# Designing a minibinder for a DUF2171 protein

The target is a DUF2171 domain-containing protein from Chloroflexota, possibly one domain of the full protein. Its site combines exposed strands with neighboring helices and loops.

Target sequence: MRESNQVMEEKIMVDGRIHLPKPNPAPQEIQRGMKVMSSDGREVGFVAAVIIQKETDSVTHILLGHIPVTPDYRRIPVTLVENVDEDTVFLNIIHQAVDKLAVHQPD

Starting minibinder, 76 residues: GLGPNEEEYFWYYLELEDGSVYNVVVISNGEIYIRRVGVPPRMRRVRFSELPPEVRELLLREVRYDAYVLSLIFRQ

Predicted structure:
């Protein structure tokens, strides 16, 4: 029988990686610091954080960080993630569309 | 800003000089969690002052230009 905390870690975070909700064959996993690439091949930033919806315990957005690091992030809905490899998150939108995503500012 | 049922998770993968690795999570509600990677898998809640000194130093270095995360850390 699995512990509830172990199941929670496997659902959301395992060894510092966040599990993105995606259909089979395998859930995509991201780690802070992975570069983020637009569909037109531009590096638009890096994975800084995620937004979790408490009611569902699910990741809804990636917070896109900038280089150099600033307190401003952009909210990338996880539906815009095309693919994830070992060190890169690939988006299904071009870099100009990334610039129009909501800016996430702390309260 | 955040919706009422949203939380931001800022997580850090911090490697110490001895090769040990820690995962630290700073959550927008002010909570901080830590675990040692490769050692029994439960994250535990800690205050910032309870972080091992080397982990604390590395975390501050990592977030040194992020005023928002610094404000979460020092909310304690």
């Amino acid at each position: 029988m699995r512990e509830s905390n172990q199941v929670m870690e496997e659902k959301i975070m395992v060894d510092g990686r966040i599990h993105l909700p995606k259909p089979n064959p395998a859930p995509q996993e991201i780690q802070r610091g992975m570069k983020v690439m637009s569909s037109d091949g531009r590096e638009v930033g890096f994975v800084a954080a995620v937004i979790i919806q408490k009611e569902t315990d699910s990741v809804t957005h990636i917070l896109l960080g900038h280089i150099p690091v600033t307190p401003d992030y952009r909210r990338i809905p996880v539906t815009l993630v095309e693919n994830v490899d070992e060190d890169t998150v690939f988006l299904n939108i071009i870099h100009q569309a990334v610039d129009k995503l909501a800016v996430h500012q702390p309260d | 800003g955040l919706g009422p049922n949203e939380e931001e998770y800022f997580w850090y993968y911090l490697e110490l000089e001895d090769g040990s690795v820690y995962n630290v999570v700073v959550i927008s509600n002010g909570e901080i969690y830590i675990r040692r990677v490769g050692v029994p898998p439960r994250m535990r809640r800690v205050r910032f002052s309870e972080l091992p000194p080397e982990v604390r130093e590395l975390l501050l270095r990592e977030v040194r230009y992020d005023a928002y995360v610094l404000s979460l850390i020092f909310r304690q």

All structures and binding effects here are computed predictions, and none comes from experiment. Each step modifies the current lead, and its replacements carry forward only if it ranks better.

## Step 1

What do E6L and Y13F, in the binder's first strand, do together?

The design ranks worse, with no reliable pose. Leu6 cannot reproduce Glu6's salt bridge to target Arg75, and Phe13 lacks the hydroxyl of a tyrosine that only grazes the target. Either could be responsible.

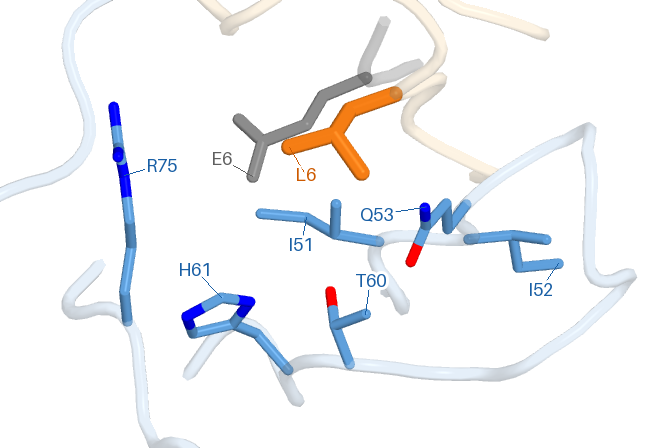
E6L near target Ile51 and Arg75, with the old side chain gray, the new one orange and target residues blue. Each close-up shows one of several predicted models, with close polar atoms joined by dashes; the text counts only contacts that most of the models share.

## Step 2

How does E6W fare?

Predicted binding is about the same. Binder Trp6 gives up the Arg75 salt bridge but keeps target Ile51, reaches Gln53 and hydrogen-bonds to Thr60. The broader contact may offset the lost charge pair.

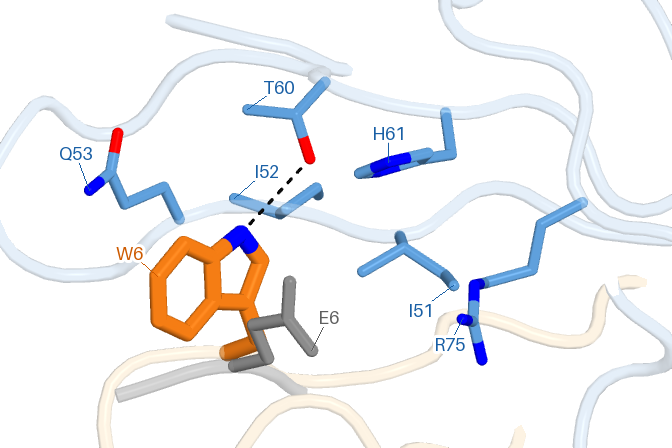
E6W beside target Ile51, Gln53 and Thr60.

## Step 3

What about E6F?

Computed binding again hardly moves. Binder Phe6 lies against target Ile51, Gln53 and Thr60, so an aromatic ring seems able to stand in for the salt bridge even without hydrogen bonding.

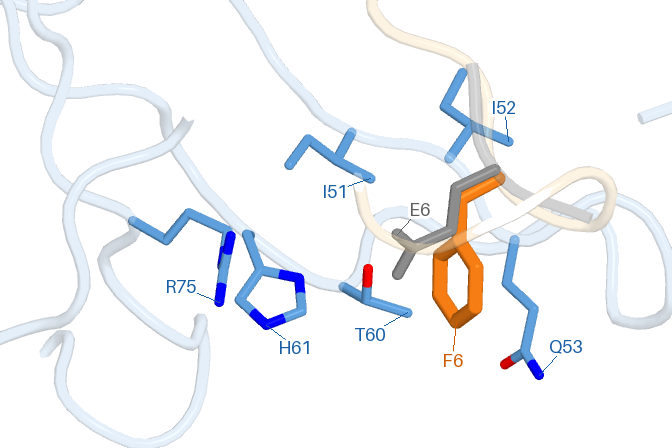
E6F beside target Ile51, Gln53 and Thr60.

## Step 4

What follows from E6S with E8D?

Predicted binding is far weaker, and the placement is uncertain. Binder Glu6 reaches target Ile51 and Arg75, while Glu8 touches Leu63 and hydrogen-bonds to His104. The shorter side chains may fall short, though their effects cannot be separated.

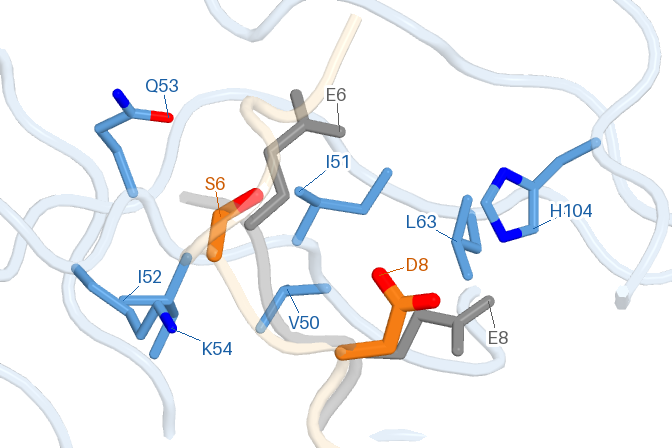
E6S and E8D laid onto the earlier pose, near target Ile51, Leu63 and His104.

## Step 5

How do E6I and the loop replacement R42A perform?

The pair ranks far worse and yields no dependable pose. Ile6 removes the binder's charge partner for target Arg75, while Ala42 removes the long side chain resting on target Asn5. Neither is tested alone.

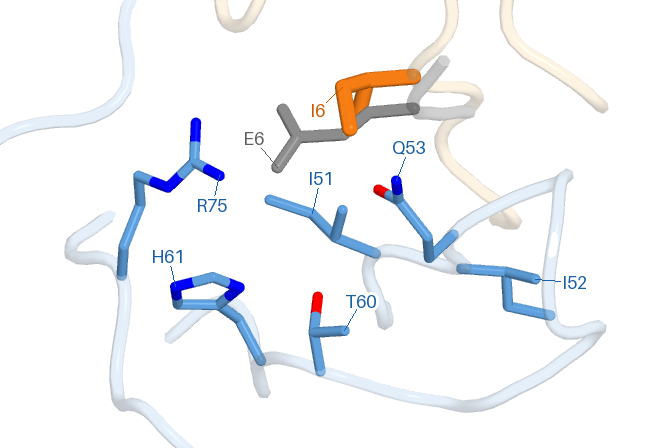
E6I laid onto the earlier pose, near target Ile51 and Arg75.

## Step 6

What does N23Q do in the second strand?

Computed binding goes up, and this becomes the current lead. Binder Asn23 only brushes target Met13 and Gly16. Gln23, one methylene longer, rests on Gly16 and hydrogen-bonds to its backbone, while binder Trp11 loses its own bond there. The extra reach plausibly helps, as may a new salt bridge from binder Glu7 to target Lys54.

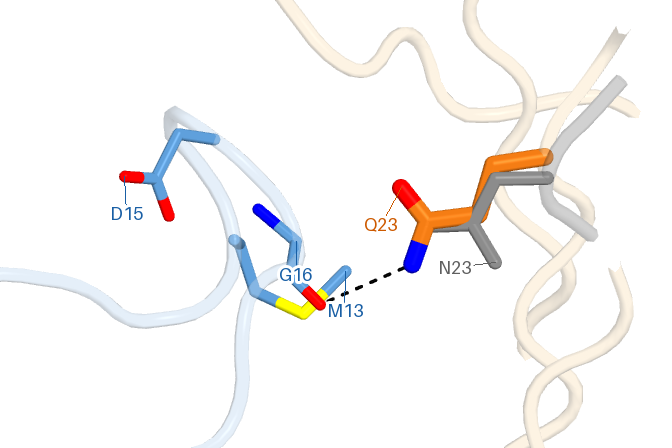
N23Q beside target Met13, Asp15 and Gly16.

## Step 7

How do Y9S and Y12F affect the first strand?

The design is a far poorer predicted binder, without a trustworthy pose. Binder Tyr9 covers target Ile12, Met13, Val50 and Ile52, a hydrophobic patch that serine is probably too small to fill. Binder Tyr12, against target Arg32, loses only its hydroxyl, but may contribute.

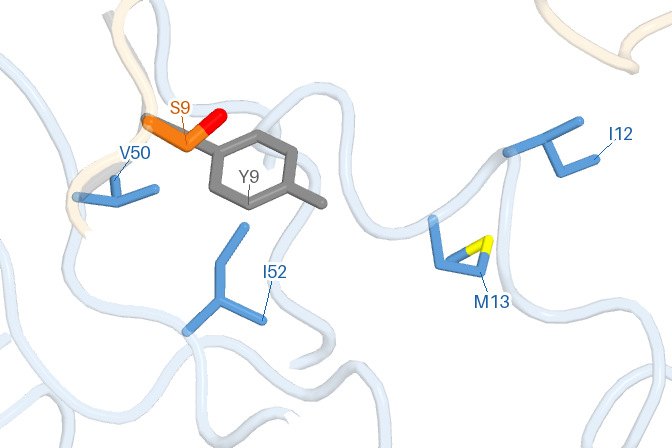
Y9S among target Ile12, Met13, Val50 and Ile52.

## Step 8

What happens with Q23D?

The ranking is essentially unchanged, so Gln23 stays. Binder Asp23 also bonds to the target's Gly16 backbone, but sits near the like-charged Asp15. The pose shifts and binder Trp11 regains Met13 and Gly16, which may compensate. Length alone evidently does not decide this position.

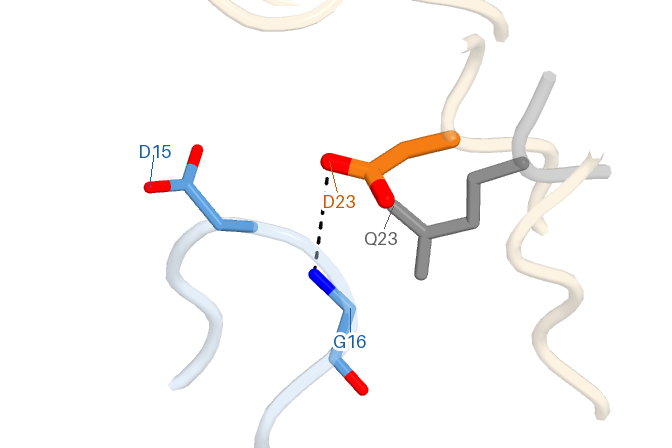
Q23D beside target Asp15 and Gly16.

## Step 9

What comes of Y12F with V25K?

Predicted binding is weaker. Binder Phe12 still meets target Arg32, and Lys25, replacing a valine that scarcely reaches Met13, bonds to the target's Val14 backbone. However, binder Gln23 loses its Gly16 bond and Tyr9 leaves Ile12, perhaps outweighing that gain. Since Phe12 permits a pose here, Y9S looks the likelier problem in step 7.

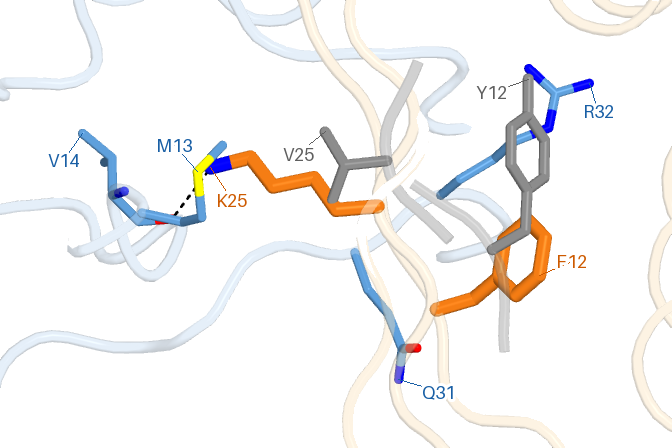
V25K and Y12F near target Met13, Val14 and Arg32.

## Step 10

How does Y9E turn out?

Computed binding goes down sharply, and no pose is convincing. Glutamate replaces the binder's ring with a negative charge, presumably a poor match for the target's hydrophobic Ile12, Met13, Val50 and Ile52.

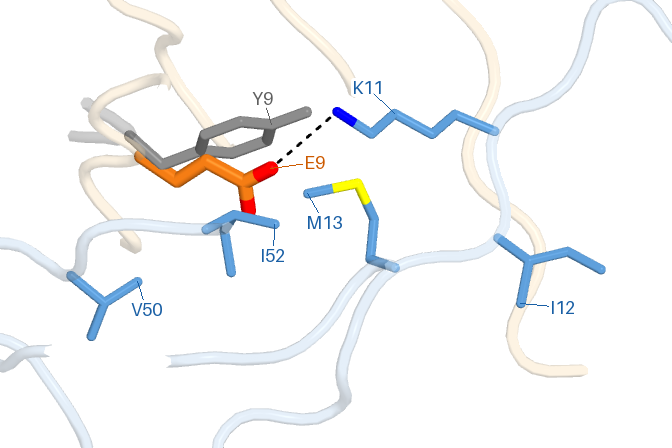
Y9E among target Ile12, Met13, Val50 and Ile52.

## Step 11

What is the effect of F10V with Q23N?

The design ranks far worse and has no reliable placement. Binder Phe10 lies on target Ala49, which valine may cover poorly. Asn23 undoes step 6, but the starting design holds a pose with it, pointing to Val10 as the further liability.

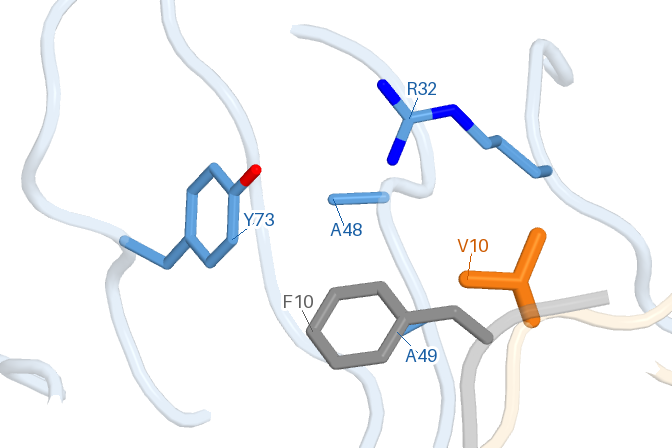
F10V near target Ala49 and Tyr73.

## Step 12

How do Y33H and R35E fare in the third strand?

Predicted binding is much weaker, with the pose unresolved. Binder Tyr33 rests on target Met13, and Arg35 touches Asp15 and bonds to its backbone. Histidine offers less hydrophobic surface, and glutamate may be repelled by this acidic region. Both could matter.

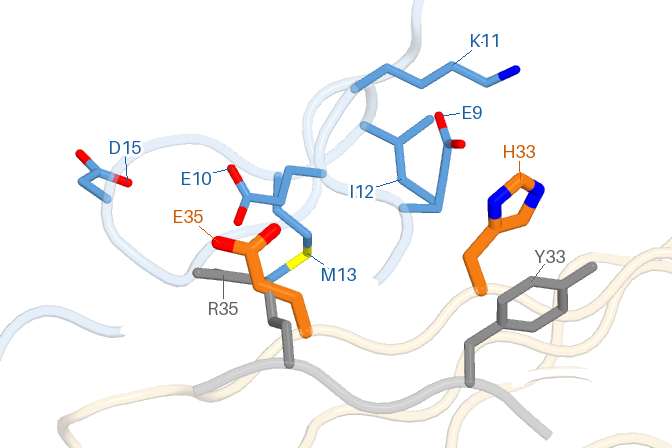
R35E and Y33H near target Glu9, Met13 and Asp15.

## Step 13

What does Q23H do?

It is predicted to bind more weakly. Binder His23 still touches target Gly16 but lacks the backbone hydrogen bond. That bond seems useful, since Gln23 and Asp23 make it, whereas the lower-ranking Asn23 and His23 do not.

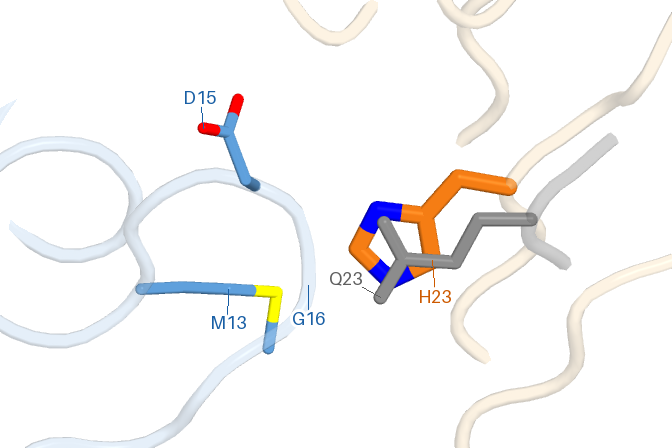
Q23H beside target Asp15 and Gly16.

## Step 14

What results from E8V and W11P in the first strand?

The design is predicted to bind far more tightly, and both replacements enter the current lead. Binder Val8 trades Glu8's hydrogen bond to target His104 for hydrophobic contact with Leu63, while binder Tyr68 now bonds to His104. Pro11 keeps target Ile18 and Arg32 but gives up the rest of Trp11's broad footprint.

Elsewhere, binder Leu2 gains target Ile51 and Asp66 settles against Tyr73. Smaller side chains may let the binder seat better, but the contacts do not fully explain the gain, and neither replacement can be credited alone.

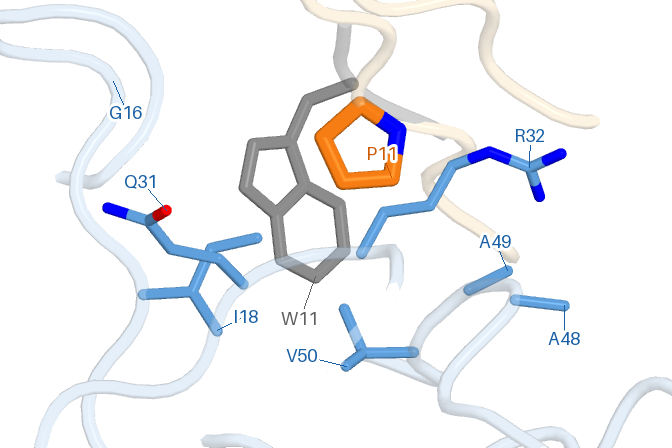
W11P near target Ile18, Arg32 and Val50.

## Step 15

How does L2D affect the N-terminal loop?

Computed binding drops steeply. Binder Leu2 nestles against target Ile51 and His104, whereas Asp2 makes only a backbone bond to Gln105. Binder Gly1 also loses its bond to target Arg75. Hydrophobic contact probably anchors this end.

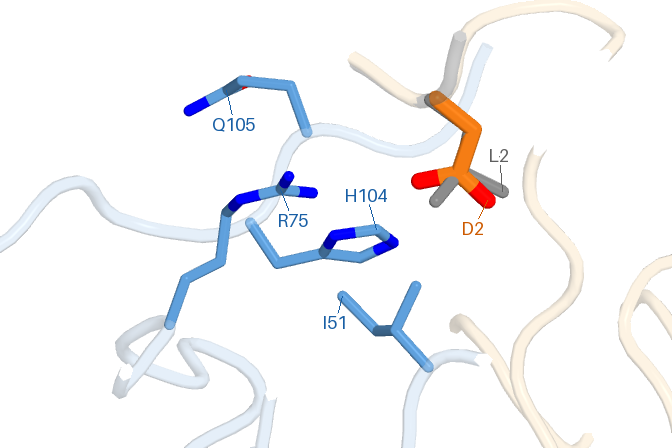
L2D near target Ile51, His104 and Gln105.

## Step 16

What do Y13F and the loop replacement D66K produce?

The result is a much poorer predicted binder. Binder Phe13 moves into contact with target Gly16. Lys66 still touches target Tyr73 but swaps Asp66's hydrogen bond there for one to the Thr70 backbone, and binder Tyr68 loses its His104 bond. Those losses may matter, yet Y13F also features in step 1's decline, so the cause remains open.

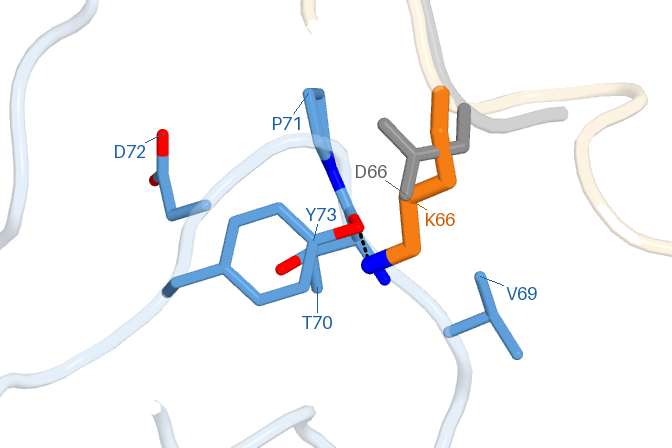
D66K near target Thr70 and Tyr73.

## Step 17

How does P4Q fare with Y68L in the second helix?

Predicted binding is weaker. Binder Gln4 only skims target Lys54, losing Pro4's backbone hydrogen bond. Leu68 keeps target Pro106 but, without tyrosine's ring and hydroxyl, no longer engages His104. Either loss could explain the decline.

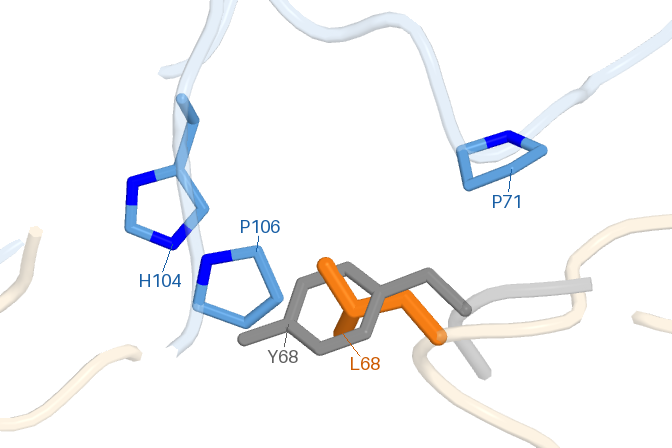
Y68L near target His104 and Pro106.

## Step 18

What happens with Y9R?

It ranks far worse. Binder Arg9 keeps target Met13, Ile52 and the backbone pairing with Val50, and adds a salt bridge to Asp57, but loses Ile12. As with Glu9, a charge seems a poor substitute for the ring on this hydrophobic patch.

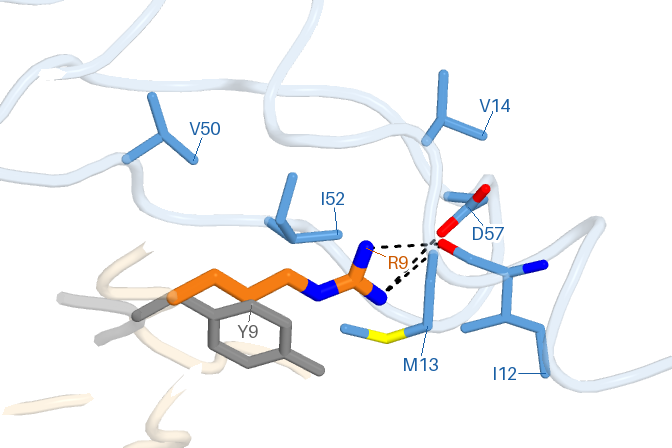
Y9R near target Ile12, Met13, Ile52 and Asp57.

## The final design

The best design carries N23Q, E8V and W11P. It ranks far better than the start, and its predicted interface is confident.

Final sequence: GLGPNEEVYFPYYLELEDGSVYQVVVISNGEIYIRRVGVPPRMRRVRFSELPPEVRELLLREVRYDAYVLSLIFRQ

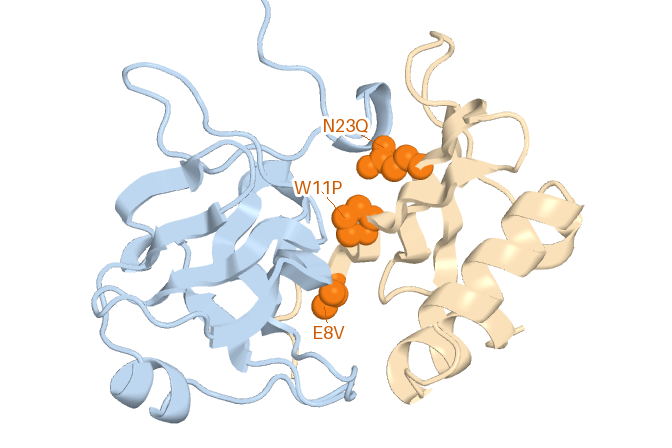
The final complex, with the target pale blue, the binder pale orange and side chains that differ from the start as orange spheres.

## What the target wants

The modelled interface centers on backbone pairing of binder Asn5, Glu7 and Tyr9 with target Lys54, Ile52 and Val50. Around it, the predictions favor binder Tyr9 on the Ile12, Met13 and Ile52 patch, Leu2 against Ile51 and His104, and probably Phe10 over Ala49. Compact Val8 and Pro11 are favored as a pair.

Binder position 23 appears to need a side chain that bonds to the target's Gly16 backbone, while position 6 accepts glutamate, tryptophan or phenylalanine. Binder Tyr33, Arg35, Asp66 and Tyr68 look worth keeping, though each is changed only alongside another residue.

The predictions most clearly disfavor charges at binder position 9 and aspartate at position 2, even when a new polar contact replaces the lost hydrophobic one.